Minibinder design against small ribosomal subunit protein bS16

The site on bS16 from a Hydrogenedentes bacterium posed a problem of mixed chemistry. Its strands and neighboring loops placed tyrosines and isoleucines among acidic, basic and amide side chains, so a binder had to cover greasy surface without stranding polar groups. The starting design, a 90-residue minibinder, met this site with a β-sheet.

Target sequence: MATVIRLKRGGRTHDPYYRIVVMDSRERRQGKELDIIGYYQPKARPEPVTEINVEKLRYWLSIGAIPSDTVRSLMRKKGINKSQLLASQSQAS

Starting binder: MRITTLVNVYTDEDGRRFLNIMLFVQYDPDDPDDRRDGASPVGMAQYRVDVATGVMRDVARGGLSPRARRIARRAARRAAARALARIAAQ

The two are predicted to dock like this:
């Protein structure tokens, strides 16, 4: 089962927002999002906002979810590296 | 329905702290109370709270039924209260 992490657009034409979602790449016609792990707001003030739930991201990446190119770009902007994130899955609390 | 709440504390350029509260509402197509024909299966609401004053304001929202908006606002106020209480206890 191919699981992907991608952006899904919401909001109105002049005020878009994007959810960072996990879904089955082969069954997206079913419309079922398995999880919502973050969001992207390109029109946020004073600057665009990207927020990603790191624990959720770690979980889905650890079981093979494949981030789209756009999601990888947002991860890079947030300083999130897949290899580092997976290496830190047992963080000291 | 199912609500995902994301709360982050931000410090702006002036050193002021605020909470950014983002809520997503996932409508369950198998729940007759949540059915929305032809509509997005997920709605969104965003609030910002000034940590010093506790004042919460609407920033953005979309894809919310009136019921979902009321539920999301209540969830946001609870999340804000918990976050502010934790900050005040430091």

All structures and binding outcomes here were predictions, with no experimental measurement behind them. Each mutant was made from the incumbent, the best design up to that point, and compared with it. Mutations always refer to the binder.

Mutant 1. N20E replaced an asparagine on the second strand that hydrogen-bonded to target Y39. Its predicted effect on binding was strongly unfavorable. No reliable bound arrangement emerged. Glutamate is longer, charged and unable to donate a hydrogen bond, so it probably fitted poorly where a small neutral amide had met the tyrosine.

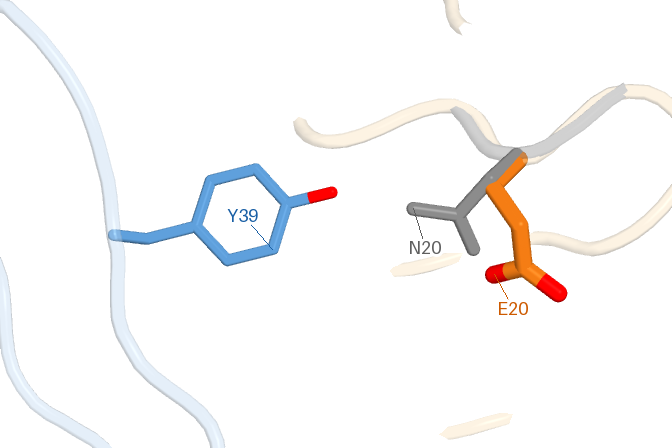
N20E beside target Y39, with the old side chain in gray, the new one in orange and target residues in blue. These views use one predicted model apiece and draw its polar contacts as dashes; the text counts only contacts that most of the models share.

Mutant 2. N8S shortened a first-strand residue that hydrogen-bonded to target E51 and packed against it. Predicted binding improved, and the mutant became the incumbent. Serine made the same contacts, which left the gain unexplained, although a compact hydroxyl is a natural donor for a carboxylate.

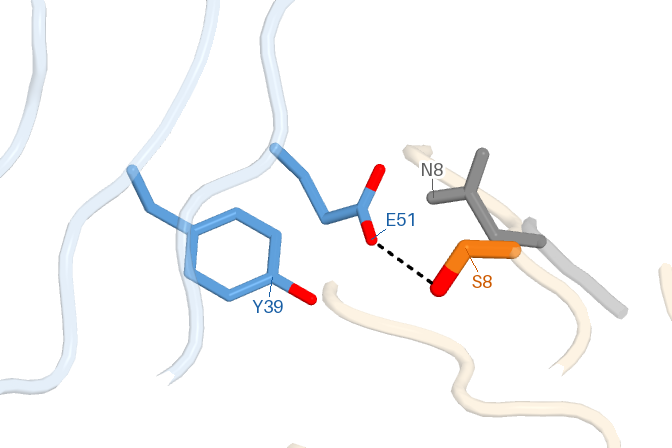
N8S with target Y39 and E51.

Mutant 3. Q46L put leucine in place of a third-strand glutamine that hydrogen-bonded to target Q41. The modelled complex was looser than the incumbent's. Leucine only grazed target Y39 and Q41. Binder L6 gained contact with target I37, but binder N20 lost its bond to target Y39, and binder M22 came away from target Q41. Removing the amide seemed to have unsettled its neighbors too.

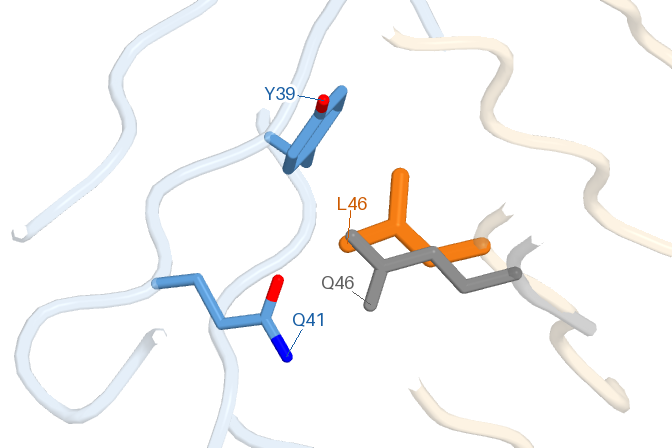
Q46L with target Y39 and Q41.

Mutant 4. F24L changed a second-strand phenylalanine that lay against target Y17, R19, I36 and Y39. In this binder, it sharply reduced predicted binding. The mutant could not be placed on the target with confidence. Leucine is hydrophobic too, but probably lacked the reach and flat face needed to span those side chains.

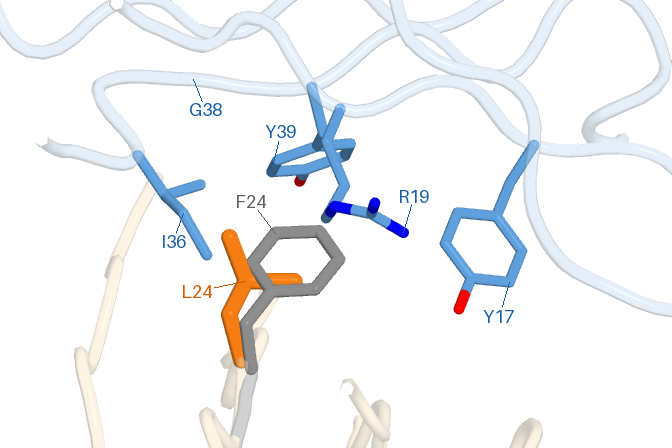
F24L among target Y17, R19, I36 and Y39.

Mutant 5. R61K exchanged one basic residue for another on the fourth strand, where arginine had just brushed target R12. Its computed binding was judged about equivalent, and the incumbent stayed. Lysine made no lasting contact with the target, consistent with a peripheral position that contributed little.

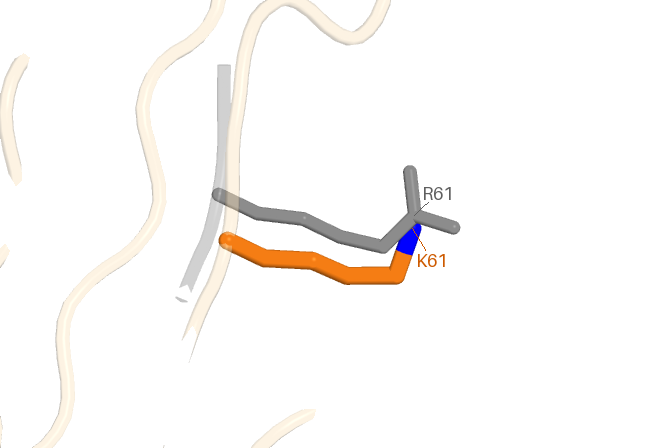
R61K, with no target residue near enough to be drawn.

Mutant 6. Q46E turned the amide that bonded to target Q41 into a carboxylate of nearly the same shape. The predicted effect was highly unfavorable, and the binding mode became uncertain. Shape alone was apparently insufficient: the position may have needed a hydrogen-bond donor, or tolerated charge poorly.

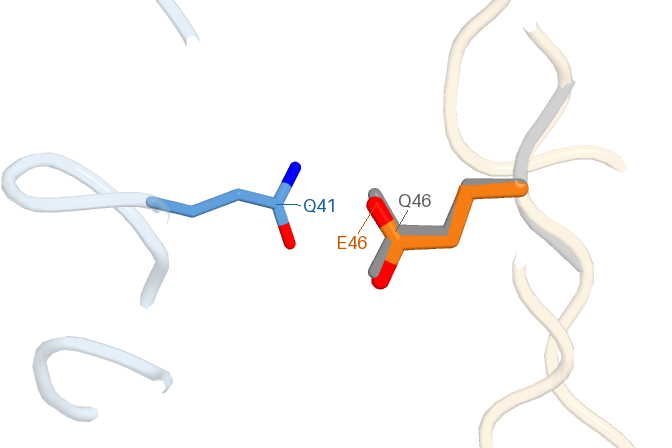
Q46E beside target Q41.

Mutant 7. T4Q/Q46L/R48Y changed the partner of target Q41 along with two marginal residues: T4 on the first strand had skimmed target I36 and K56, and R48 on the third had skimmed target R45. Predicted binding fell steeply, and no dependable complex was obtained. Q46L alone had been less damaging, so the other mutations probably added to the loss, though their shares could not be separated.

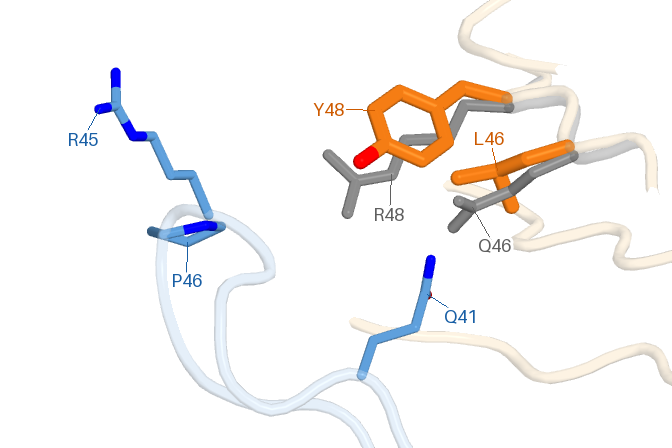
Q46L and R48Y with target Q41, R45 and P46.

Mutant 8. Q46G removed the side chain that reached target Q41 altogether. The complex was predicted to be far looser than the incumbent's, and its geometry was unresolved. Glycine offered no side-chain hydrogen bond and, as a poor strand former, may also have weakened the sheet.

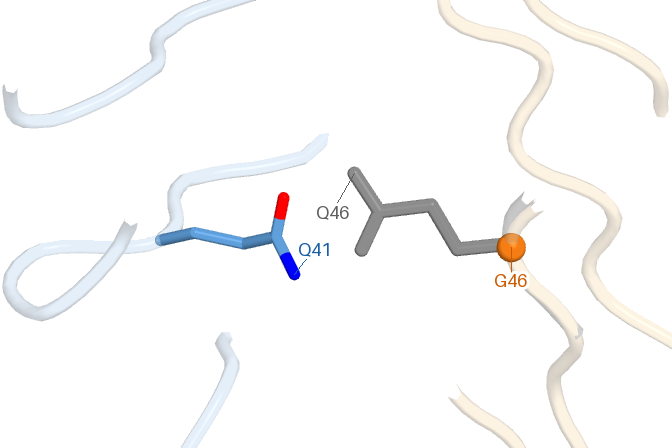
Q46G beside target Q41.

Mutant 9. G62D added a side chain at a fourth-strand position that had no steady contact with the target. It greatly boosted predicted binding and was carried forward. The aspartate hydrogen-bonded to target Y17 and packed against it. Elsewhere, binder Q26 gained bonds to the target's G31 backbone and E33 side chain, and binder P41 met target Q30. A short carboxylate is a good acceptor for a tyrosine hydroxyl, and this one probably anchored a previously unused edge of the sheet.

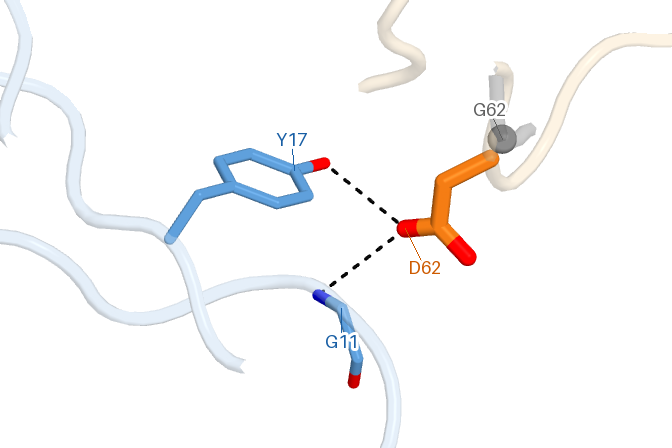
G62D with target G11 and Y17.

Mutant 10. F24Q put a polar amide in place of the ring that contacted target Y17, R19, I36 and Y39. Against the new incumbent, its computed binding was judged far worse. It found no convincing position on the target. As with leucine, the loss of broad aromatic packing was a likely cause, here compounded by placing a polar group on a largely greasy patch.

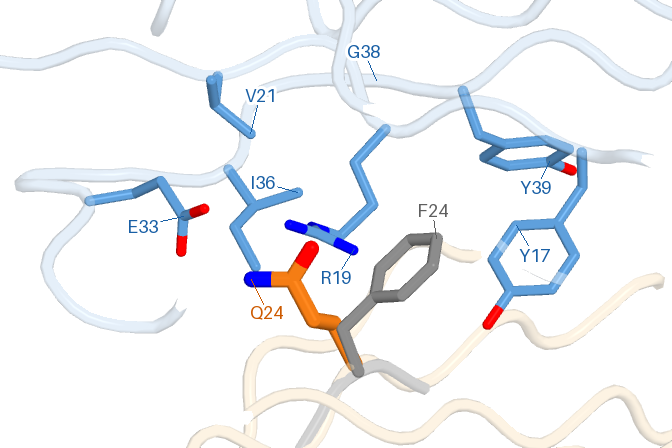
F24Q among target Y17, R19, I36 and Y39.

Mutant 11. M44F/Q46Y/D62Q altered the third-strand methionine that packed on target Y17, the glutamine bonded to target Q41, and the aspartate bonded to target Y17. The predicted effect was severely unfavorable, with no trustworthy model of the complex. The larger rings may have crowded the interface while the carboxylate anchor was lost, but no single mutation could be blamed.

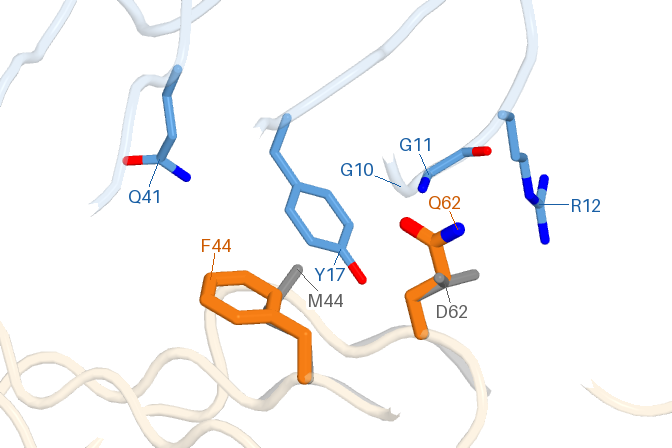
M44F and D62Q with target R12, Y17 and Q41.

Mutant 12. Q46R offered target Q41 a long, positively charged side chain in place of its amide partner. Predicted binding was much reduced. Arginine rested against target Q41 without hydrogen-bonding to it. Binder M22 lost contact with that same residue, and binder Q26 lost the bonds it had gained with G62D. Taken with leucine, glutamate and glycine, this suggested that the position needed a neutral amide of glutamine's length.

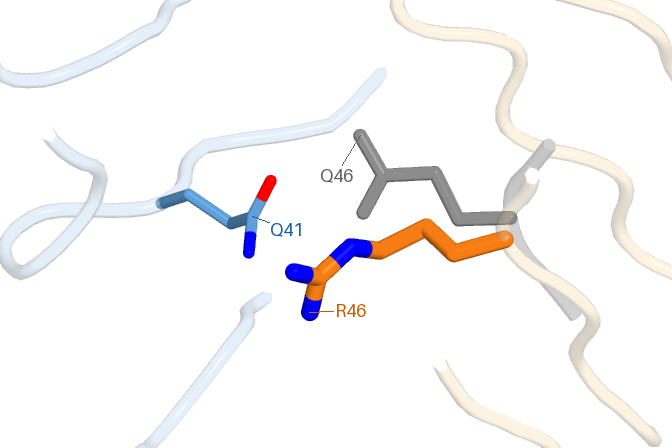
Q46R beside target Q41.

Mutant 13. M22L/Q26N/D62E made three conservative changes. On the second strand, M22 had packed on target Y39 and Q41, while Q26 had bonded to target G31 and E33 and lain against target I36; D62 had engaged target Y17. The modelled complex was much looser than the incumbent's, and its arrangement was uncertain. Each mutation kept the chemical class but changed length or branching, which suggested that exact fit mattered for at least one of them.

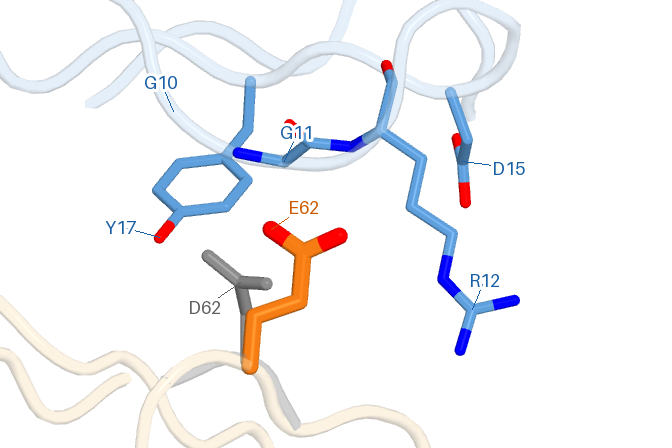
D62E with target G11, R12, D15 and Y17.

Mutant 14. F24Y added a hydroxyl to the ring seated among target Y17, R19, I36 and Y39. This cut predicted binding drastically and left no reliable docking. Aromatic character was evidently not enough. The hydroxyl may have lacked room or a hydrogen-bond partner in the patch.

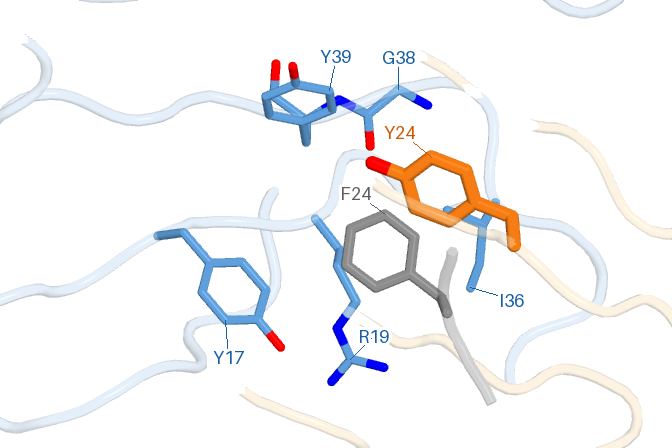
F24Y among target Y17, R19, I36 and Y39.

Mutant 15. F24A trimmed the same ring, with its contacts to target Y17, R19, I36 and Y39, to a methyl group. Its computed binding was judged much worse, and no bound position could be trusted. Alanine presumably left a gap in the middle of the interface. Together, the substitutions pointed to a site that needed a large, flat and wholly nonpolar side chain.

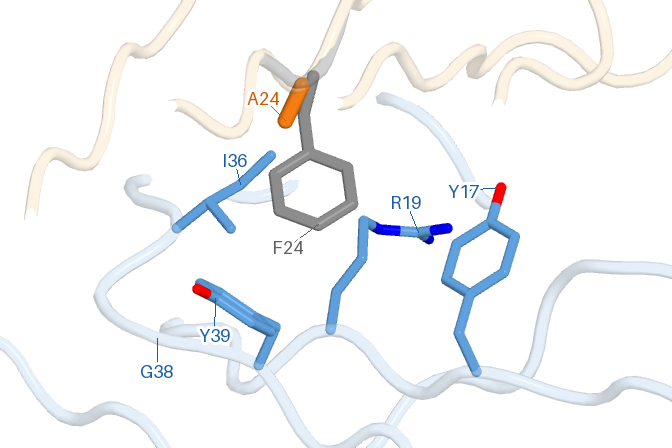
F24A among target Y17, R19, I36 and Y39.

Mutant 16. L6F/Y10R/P41D changed two first-strand residues and one in a loop. L6 had packed on target I37, G38 and Y39, Y10 had made no steady contact, and P41 had lain against target Q30 and G31. The predicted effect was favorable, and all three mutations entered the incumbent. F6 kept the leucine's contacts and added target I36, R10 formed a salt bridge with target E47 and packed on target V49, and D41 only grazed target G31. Binder R48 gained a bond to the backbone of target R45. Binder S8 bonded to target E51 without packing on it, and binder Q26 gave up its bonds to the target's G31 backbone and E33 side chain. Wider hydrophobic coverage and the new charge pair plausibly outweighed the losses, but neither was tested alone.

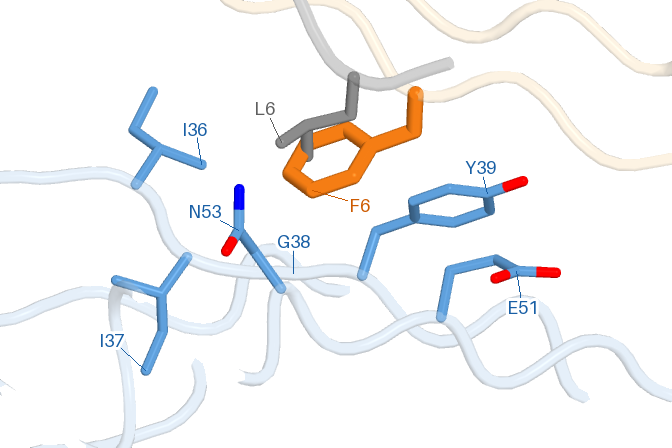
L6F with target I36, I37, G38 and Y39.

Mutant 17. F6V/D12Y/F24L replaced F6, which covered target I36 through Y39, D12, which brushed target P46 from the first strand, and F24, which spanned target Y17, R19, I36 and Y39. Predicted binding dropped sharply. V6 touched only target Y39 and E51, L24 kept only target Y17 and R19, and Y12 packed on target P46. The backbones of binder V25 and G43 bonded to target R19, while binder D62 met target G11 and lost its bond to target Y17. Shrinking both rings probably left the target's isoleucines poorly covered, in line with the earlier loss from F24L alone.

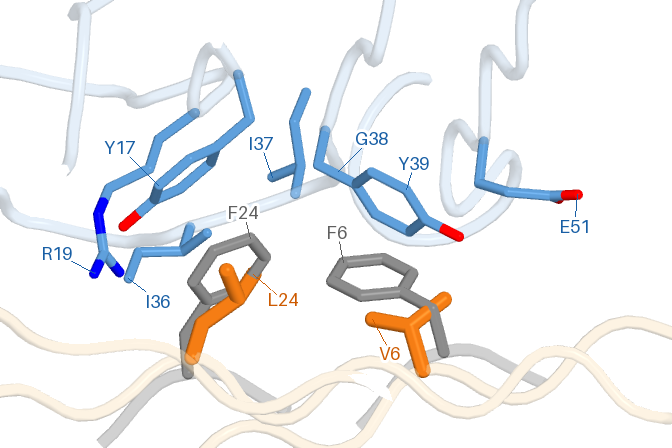
F6V and F24L with target Y17, R19, I36, I37, Y39 and E51.

The best design overall was mutant 16, which carried L6F/N8S/Y10R/P41D/G62D. It was predicted to bind far better than the starting design, with a confidently modelled interface.

Final binder: MRITTFVSVRTDEDGRRFLNIMLFVQYDPDDPDDRRDGASDVGMAQYRVDVATGVMRDVARDGLSPRARRIARRAARRAAARALARIAAQ

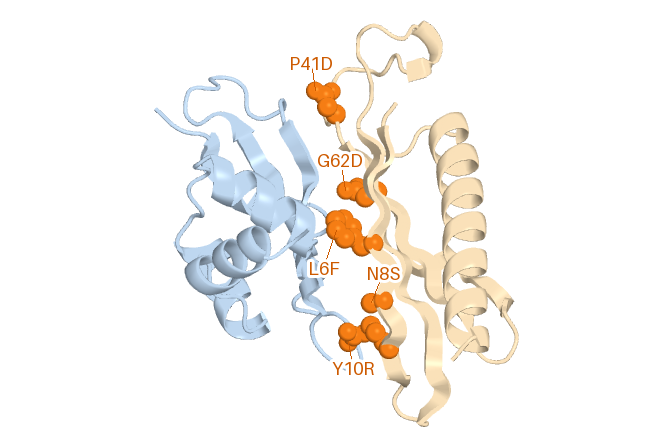
The final complex, with the target in pale blue, the binder in pale orange and the side chains that differ from the start as orange spheres.

The predictions favored a hydrophobic center built on binder F24, against target Y17, R19, I36 and Y39; smaller or more polar replacements, even tyrosine, all fared much worse. Binder F6 extended this cover across target I36 through Y39, supported by binder M22 on target Y39 and Q41, M44 on target Y17, and V42 on target R19.

Around that center, the models favored closely fitted polar partners: a neutral amide at binder position 20 for target Y39, glutamine at 46 for target Q41, serine at 8 for target E51, and aspartate at 62 for target Y17, the largest gain from a single mutation. Binder Q26 held the backbone of target E33. At the rim, binder R2 and R10 paired with target D35 and E47, and binder R48 bonded to the backbone of target R45, though none of these was tested alone. The changes to avoid were shrinking the central ring or adding polarity to it, introducing charge at binder positions 20 or 46, and giving up the amide that faced target Q41.